The target is a lipid/polyisoprenoid-binding YceI-like domain-containing protein from Actinomycetes.

Target sequence: MDLKGEWAIVAHTPKGDFDWKLSMEPDGDSFTGTLDLVESKVALEEGRVEGNRLSWKSTLVVPRKLRFSGNATIEGDEIFGEIRMGAFGVRSFGGRRVATEPAG

Starting nanobody, numbered sequentially along the chain: QVQLQESGGGLVQAGGSLRLSCAASGSIGIIDAMGWYRQAPGKQRELVAHSKSDGSTKYADSVKGRFTISRDNAKNTVYLQMNSLKPEDTAVYYCNALIYYQLTGDHDYWGQGTQVTVSS

Here is the predicted structure of the unmutated complex.
Amino acid sequence: MDLKGEWAIVAHTPKGDFDWKLSMEPDGDSFTGTLDLVESKVALEEGRVEGNRLSWKSTLVVPRKLRFSGNATIEGDEIFGEIRMGAFGVRSFGGRRVATEPAG
Amino acid sequence: QVQLQESGGGLVQAGGSLRLSCAASGSIGIIDAMGWYRQAPGKQRELVAHSKSDGSTKYADSVKGRFTISRDNAKNTVYLQMNSLKPEDTAVYYCNALIYYQLTGDHDYWGQGTQVTVSS
Repeated sequence: MDLKGEWAIVAHTPKGDFDWKLSMEPDGDSFTGTLDLVESKVALEEGRVEGNRLSWKSTLVVPRKLRFSGNATIEGDEIFGEIRMGAFGVRSFGGRRVATEPAG
Repeated sequence: QVQLQESGGGLVQAGGSLRLSCAASGSIGIIDAMGWYRQAPGKQRELVAHSKSDGSTKYADSVKGRFTISRDNAKNTVYLQMNSLKPEDTAVYYCNALIYYQLTGDHDYWGQGTQVTVSS
């Protein structure tokens, strides 16, 4: 399972679908990265890899401070998972790895 | 964080005009609505006008035909053109924005208010 790179994902919310970007850099059984919601960009903290499954924590600051967890499964160039936010509920998402464009 | 900055208030003679502006800045989600409320001394705050993201507008009956709300979406700014002003329009005018965030939903934001005083 190769988690490195950028992933274009679609998140499902009560107001509709939104395009997010998930960027990940592996480091052994862990990883770092960012989740870009457009309106906010958050770090992937405590990232762990177990087989083809990922888990992490993030802290939203805007519009309010909110600690949440994420989990995902990767199968080839496909990814799917969810964000769990306690009282704010759950958001599912799915998407694909962004193809790397050749330099110049 | 979102800040709403009002401008354009002041003292004006009856029959005159003023143009209020309110700019939203900061980490802004999707603006579902922007508008203006007012509060005169001893009265409850009341809607003056609002503009929704779908382009629809609503006005209080007392200002129809005299006030016009407009938006500049590129600048996240709402305007209130106030014509044929009357002493009863004297109030503090507050900007309001309803902003949607993908993880936490809708949030109301309010400006600090700008005084409009209409003398006879």

Nothing here is measured in a lab: every structure and every effect is a computed prediction.

## Mutant 1

Problem: What does isoleucine in place of the nanobody's Ser27, in CDR1, do?

Solution: It is predicted to be harmless, ranking about level with the starting design, which remains the baseline. Ser27 rests against target Val62. Isoleucine has no lasting contact, but neighbouring Ile28 now meets target Glu39, perhaps offsetting the loss.

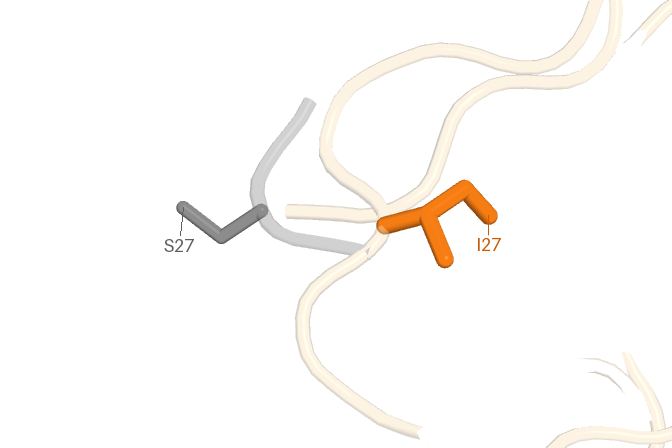
Isoleucine in place of Ser27, with the old side chain gray and the new one orange; no target residue (blue in these close-ups) is near enough to be drawn. In every panel, a dashed line is a polar contact in that particular model; the description keeps to bonds found in a majority of the models.

## Mutant 2

Problem: How does the nanobody fare with arginine in place of Gly29 (CDR1) and tyrosine in place of Leu103 (CDR3)?

Solution: The pair is predicted to be very harmful and is dropped. The complex can no longer be modelled reliably. Gly29 only grazes target Glu39, whereas Leu103 nestles among target Trp20, Leu37, Leu60, Phe68 and Met85. A larger, more polar tyrosine may not fit that greasy pocket, though the arginine could also be responsible.

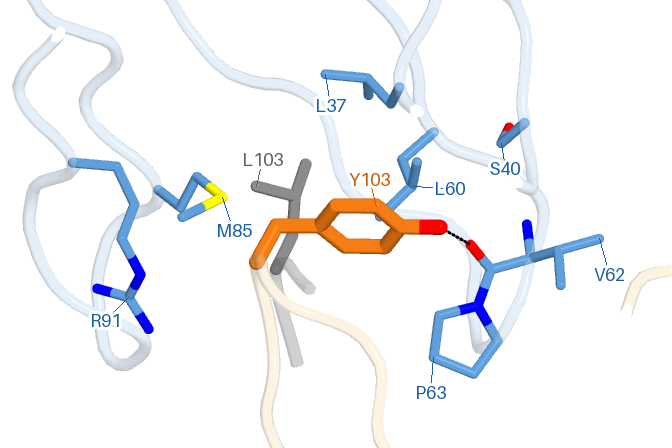
Tyrosine in place of Leu103, with target Leu37, Leu60, Met85 and Arg91.

## Mutant 3

Problem: What follows from proline in place of Gln102, in CDR3?

Solution: This is predicted to be helpful, and the mutant becomes the baseline. Glutamine hydrogen-bonds to target Trp20, Glu39 and the Leu37 backbone. Proline gives up those bonds, keeps a backbone bond to target Arg91, and lies against Phe18, Trp20, Val38 and Glu39. Its rigid, nonpolar ring probably suits the aromatic surface and steadies the loop.

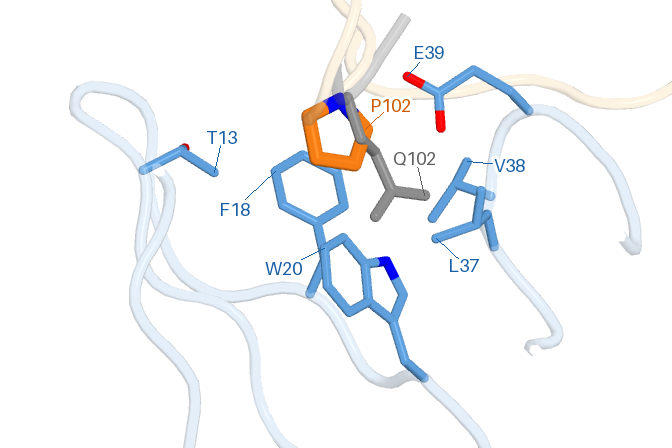
Proline in place of Gln102, with target Phe18, Trp20, Val38 and Glu39.

## Mutant 4

Problem: What happens in CDR3 with tryptophan in place of Tyr100 and arginine in place of Tyr101?

Solution: The prediction is harmful, so the baseline stands. Tryptophan keeps the tyrosine's contacts with target Thr13, Lys15 and Phe18 and adds Pro14. Arginine trades target Val38 for Pro63 and touches Glu39 without forming a salt bridge. The binder's Leu103 and Thr104 lose backbone hydrogen bonds to Glu39, suggesting that the loop sits less well.

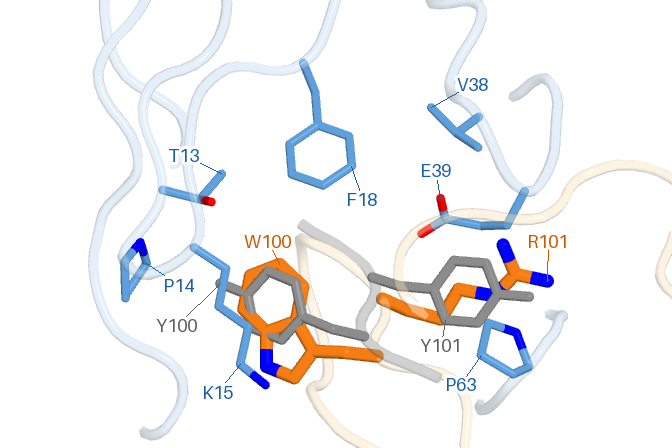
Tryptophan in place of Tyr100 and arginine in place of Tyr101, with target Pro14, Lys15, Phe18 and Glu39.

## Mutant 5

Problem: What is the effect of glycine in place of Asp32 (CDR1) with serine in place of Tyr100?

Solution: Together they are predicted to be harmful and are discarded. Glycine removes the aspartate's salt bridge to target Lys15. Serine still touches Lys15 but cannot reach target Thr13 or Phe18 as the tyrosine ring does. Either loss could explain the decline.

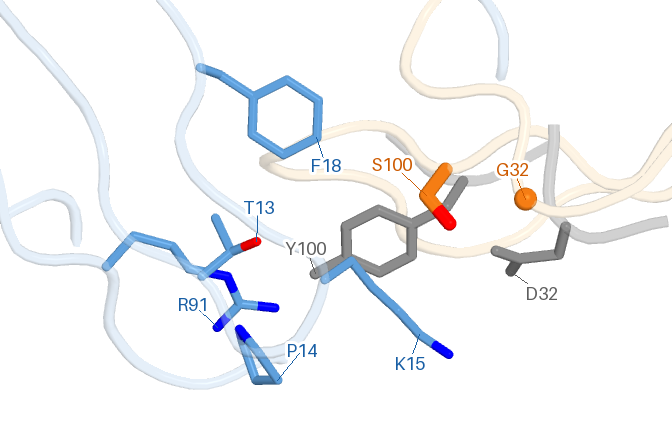
Glycine in place of Asp32 and serine in place of Tyr100, with target Thr13, Lys15 and Phe18.

## Mutant 6

Problem: How does arginine in place of Ile30 (CDR1) perform alongside tyrosine in place of His107 (CDR3)?

Solution: The combination is predicted to be helpful and forms the new baseline. Isoleucine leans on target Lys15 and Phe18. Arginine keeps Phe18 and hydrogen-bonds to the Lys15 backbone, despite bringing like charges close. Tyrosine keeps the histidine's contact with target Pro63 but loses Arg64. The binder's Tyr100 also gains a hydrogen bond to target Thr13. Neither replacement can be credited alone.

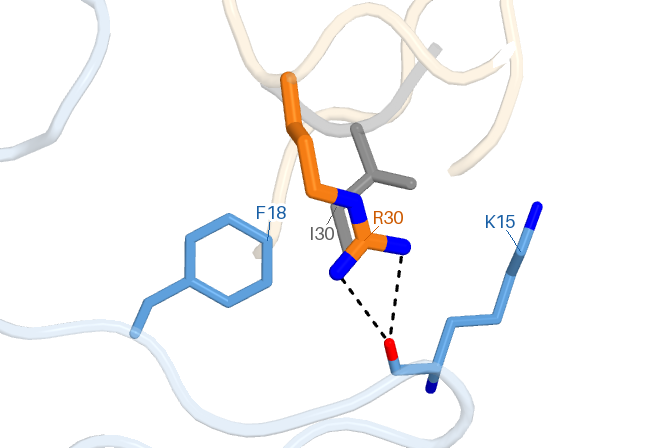
Arginine in place of Ile30, with target Lys15 and Phe18.

## Mutant 7

Problem: What comes of isoleucine in place of Thr104 and glycine in place of Tyr107, both in CDR3?

Solution: This mutant is predicted to be harmful and is set aside. Threonine touches target Arg64 and Phe88; isoleucine trades Phe88 for Pro63 and adds a backbone hydrogen bond to Glu39. Glycine loses the tyrosine's hold on Pro63. The binder's Pro102 and Leu103 also leave target Trp20 and Leu60, respectively, suggesting a shallower fit.

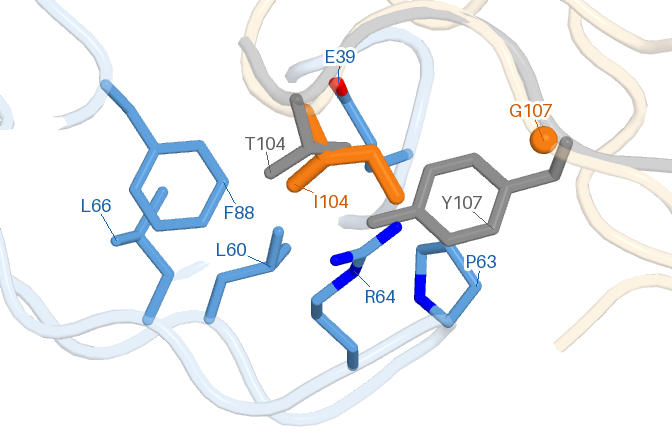
Isoleucine in place of Thr104 and glycine in place of Tyr107, with target Pro63, Arg64 and Phe88.

## Mutant 8

Problem: What about arginine in place of Ile28 (CDR1) with leucine in place of Pro102?

Solution: The predicted effect is very harmful, and neither is kept. No dependable binding arrangement emerges. Ile28 merely brushes target Glu39, while Pro102 sits on target Phe18 and Trp20. Losing the proline therefore seems the likelier cause, though this pair cannot establish it.

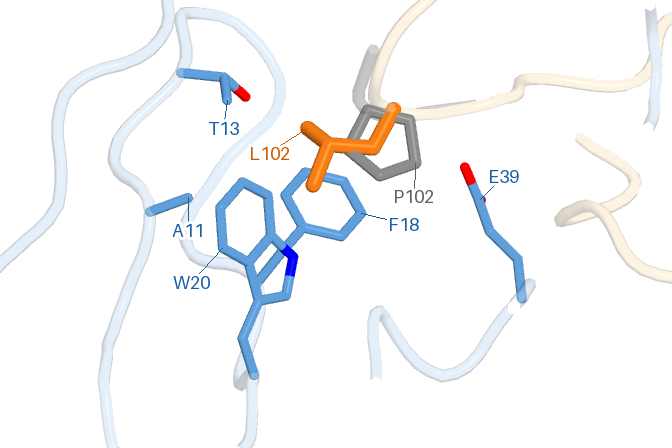
Leucine in place of Pro102, with target Phe18, Trp20 and Glu39.

## Mutant 9

Problem: What results from valine in place of Arg30 and glutamine in place of Pro102?

Solution: These are predicted to be strongly harmful, leaving the baseline unchanged. Valine touches target Phe18 but cannot make the arginine's hydrogen bond to the Lys15 backbone. Glutamine recovers bonds to target Trp20, Leu37 and Glu39, yet proline already outranks it in mutant 3. Extra hydrogen bonds need not mean a better design.

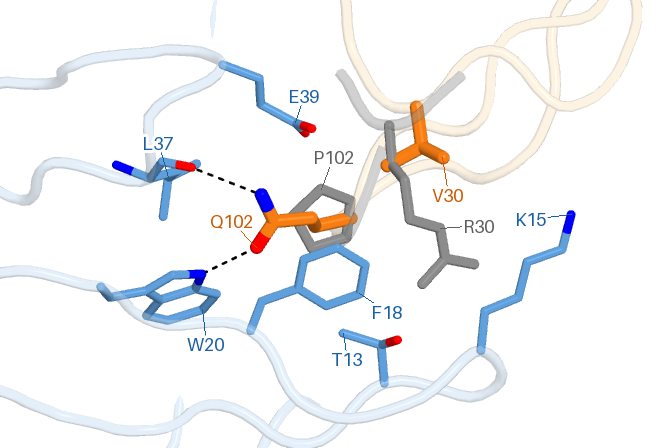
Valine in place of Arg30 and glutamine in place of Pro102, with target Lys15, Phe18, Trp20 and Glu39.

## Mutant 10

Problem: What does glycine in place of Asp106, in CDR3, do?

Solution: By itself it is predicted to be very harmful, so aspartate stays. The salt bridge from Asp106 to target Lys15 disappears, as does the hydrogen bond from the binder's Tyr100 to target Thr13. The charge pair probably anchors CDR3, and glycine's flexibility may add to the cost.

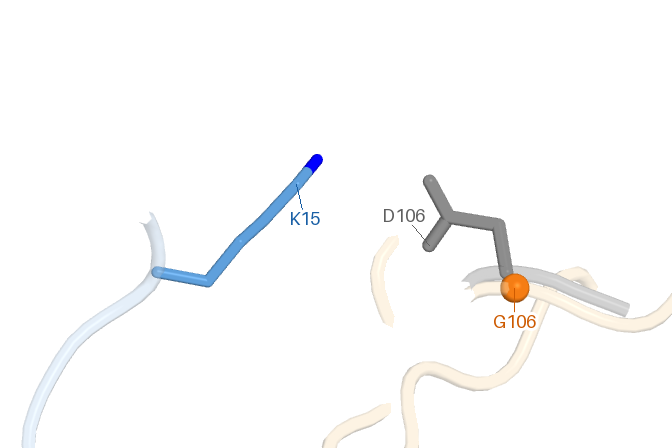
Glycine in place of Asp106, with target Lys15.

## Mutant 11

Problem: How does asparagine fare in place of Pro102?

Solution: It is predicted to be harmful, and proline is retained. Asparagine keeps the contacts with target Phe18, Trp20 and Arg91 and adds hydrogen bonds to Glu39 and the Leu37 backbone, while the binder's Arg30 leaves Phe18. The new bonds apparently do not repay burying a polar group and freeing the backbone.

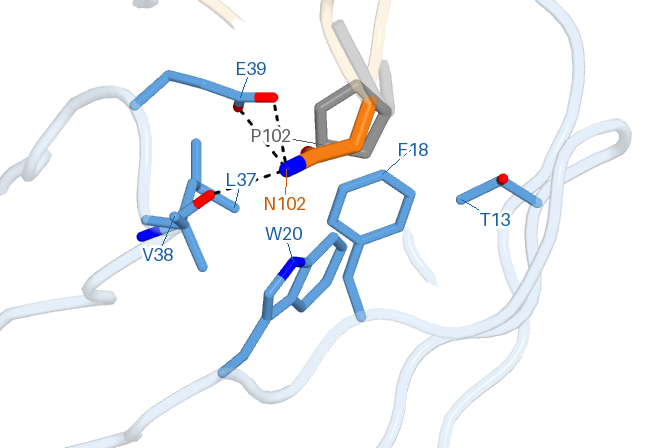
Asparagine in place of Pro102, with target Phe18, Trp20, Leu37 and Glu39.

## Mutant 12

Problem: And isoleucine in place of Pro102?

Solution: This replacement is predicted to be severely harmful and is rejected. Where proline fits against target Phe18 and Trp20, isoleucine yields no trustworthy model of the complex. Being nonpolar appears insufficient here; proline's compact shape or constrained backbone probably matters.

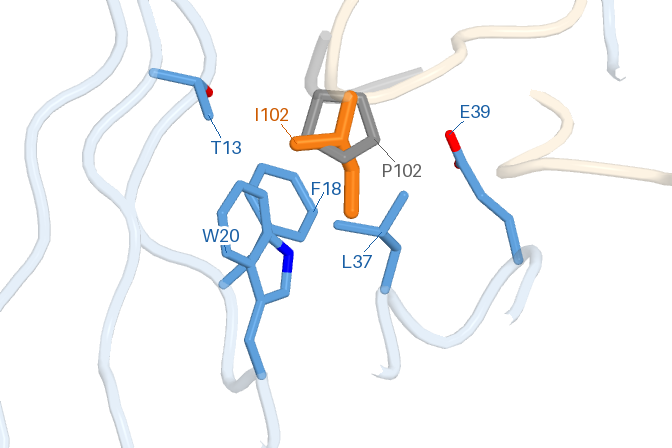
Isoleucine in place of Pro102, with target Phe18, Trp20 and Leu37.

## Mutant 13

Problem: What happens with serine in place of Gly29 and lysine in place of Leu98, at the base of CDR3?

Solution: The two are predicted to be helpful and join the baseline. Serine settles against target Glu39, which glycine hardly reaches. Neither leucine nor lysine at binder position 98 contacts the target consistently. The added contact may contribute, but an indirect effect of lysine on the loop is also possible.

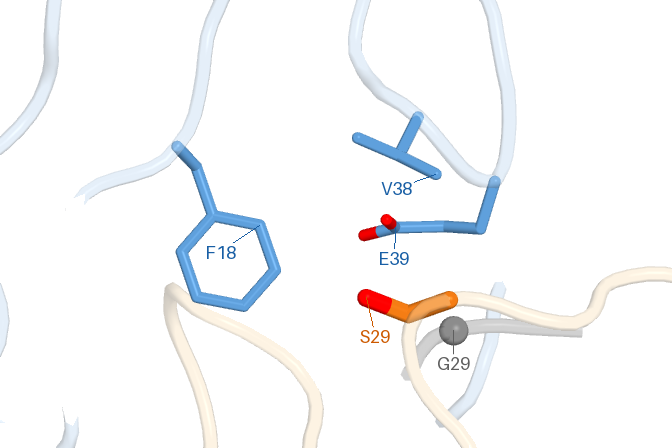
Serine in place of Gly29, with target Phe18, Val38 and Glu39.

## Mutant 14

Problem: What is the effect in CDR1 of valine in place of Ile28 and tyrosine in place of Arg30?

Solution: They are predicted to be harmful and are not adopted. Like isoleucine, valine only skims the target near Glu39. Tyrosine keeps the contact with target Phe18 but lacks the arginine's hydrogen bond to the Lys15 backbone, plausibly the greater loss.

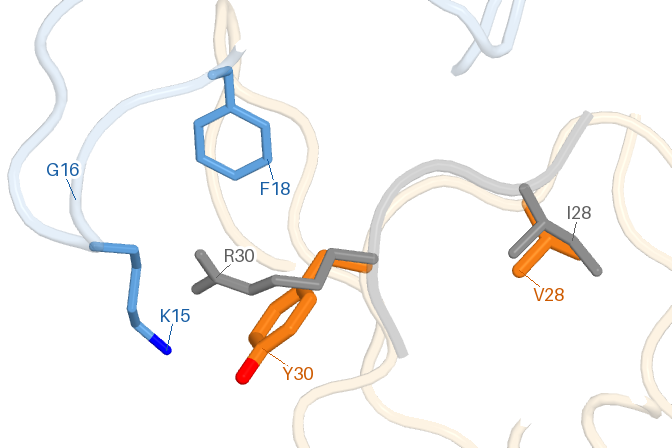
Tyrosine in place of Arg30 and valine in place of Ile28, with target Lys15, Gly16 and Phe18.

## Mutant 15

Problem: How does tryptophan in place of Arg30 perform with threonine in place of Pro102?

Solution: The pairing is predicted to be very harmful, and the baseline holds. Tryptophan lies on target Phe18 without bonding to the Lys15 backbone. Threonine preserves the proline's contacts and adds a hydrogen bond to target Trp20. The contacts alone do not explain so large a drop; lost loop rigidity may contribute.

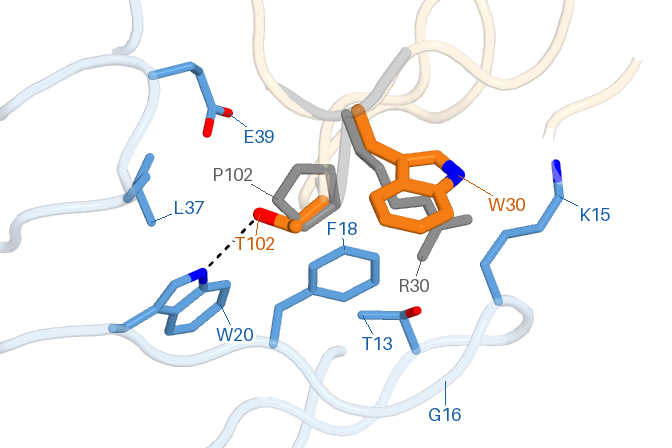
Tryptophan in place of Arg30 and threonine in place of Pro102, with target Lys15, Phe18 and Trp20.

## Mutant 16

Problem: What follows from phenylalanine in place of Ser27 and serine in place of Tyr100?

Solution: The result is predicted to be strongly harmful, so both are dropped. Phenylalanine meets target Val62 just as Ser27 does. Ser100, however, touches only target Lys15, forfeiting the tyrosine's packing on Thr13 and Phe18 and its hydrogen bond to Thr13. The binder's Asp32 also loses its salt bridge, suggesting that the ring helps organize this patch.

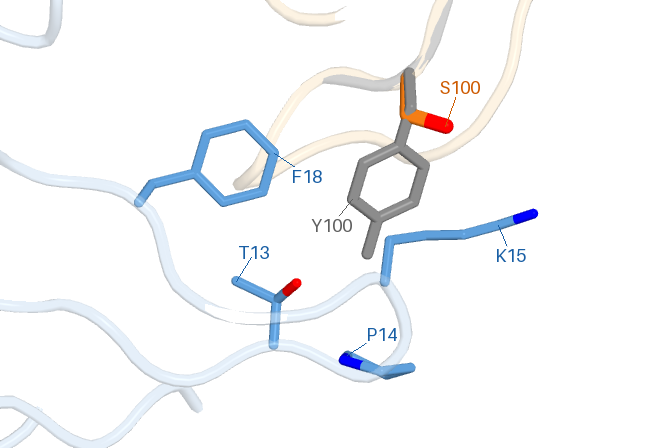
Serine in place of Tyr100, with target Thr13, Lys15 and Phe18.

## Mutant 17

Problem: What comes of asparagine in place of Asp106 and glutamine in place of Tyr107?

Solution: This pair is predicted to be very harmful and is not carried forward. Glutamine still reaches target Pro63, as tyrosine does. Asparagine resembles aspartate in shape but is neutral, and the salt bridge to target Lys15 fades to a glancing touch. Read with mutant 10, this points to the charge as important.

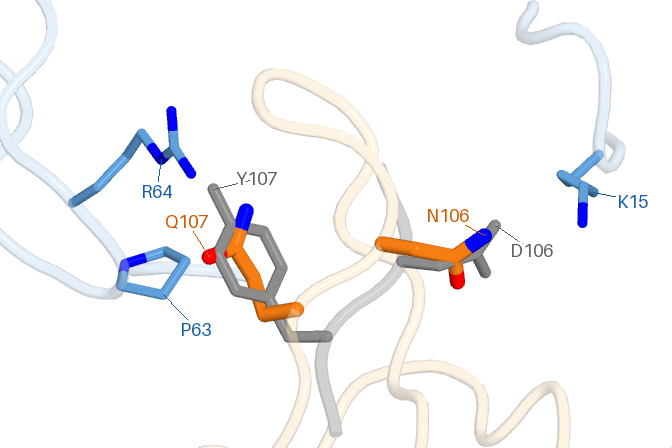
Asparagine in place of Asp106 and glutamine in place of Tyr107, with target Lys15, Pro63 and Arg64.

## Mutant 18

Problem: What happens with asparagine in place of Ser27 and glycine in place of Tyr100?

Solution: The mutant is predicted to be severely harmful and is discarded. Asparagine loses the serine's contact with target Val62. Glycine abandons target Thr13 and Phe18 and scarcely meets Lys15. Since mutant 1 loses the Val62 contact at no apparent cost, the missing tyrosine is the likelier cause.

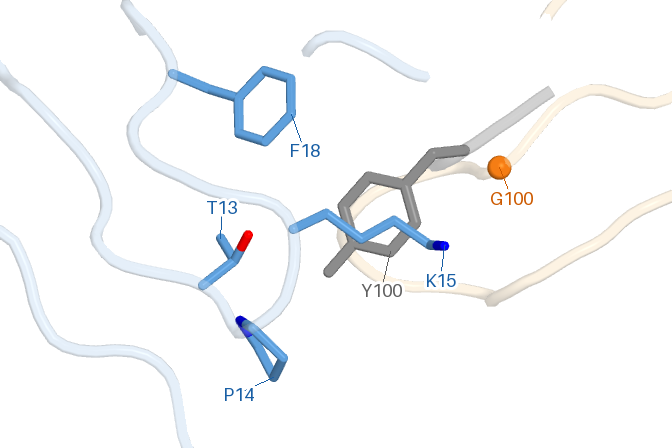
Glycine in place of Tyr100, with target Thr13, Lys15 and Phe18.

## What the target wants

The best design is mutant 13, which carries Ser29, Arg30, Lys98, Pro102 and Tyr107. It ranks far above the starting nanobody, and its interface is predicted with confidence.

Final sequence: QVQLQESGGGLVQAGGSLRLSCAASGSISRIDAMGWYRQAPGKQRELVAHSKSDGSTKYADSVKGRFTISRDNAKNTVYLQMNSLKPEDTAVYYCNAKIYYPLTGDYDYWGQGTQVTVSS

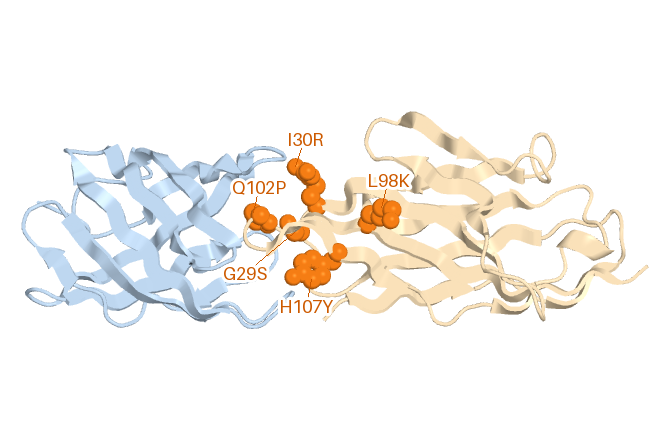
The final complex, with the target pale blue, the binder pale orange and the side chains that differ from the start as orange spheres.

The predictions favor an interface carried mainly by CDR3. It needs a compact, rigid proline at 102 against target Phe18 and Trp20, and a negative charge at 106 facing target Lys15, which the binder's Asp32 also engages. On evidence from paired replacements only, they favor tyrosine at 100 across target Thr13, Lys15 and Phe18, leucine at 103 in the hydrophobic pocket, and arginine at 30 reaching the Lys15 backbone. Ser29, Lys98 and Tyr107 are worth keeping, though their separate contributions are unknown.

The predictions argue against removing the charge at 106, shrinking Tyr100, enlarging Leu103, or trading Pro102 for a branched hydrophobic or hydrogen-bonding side chain.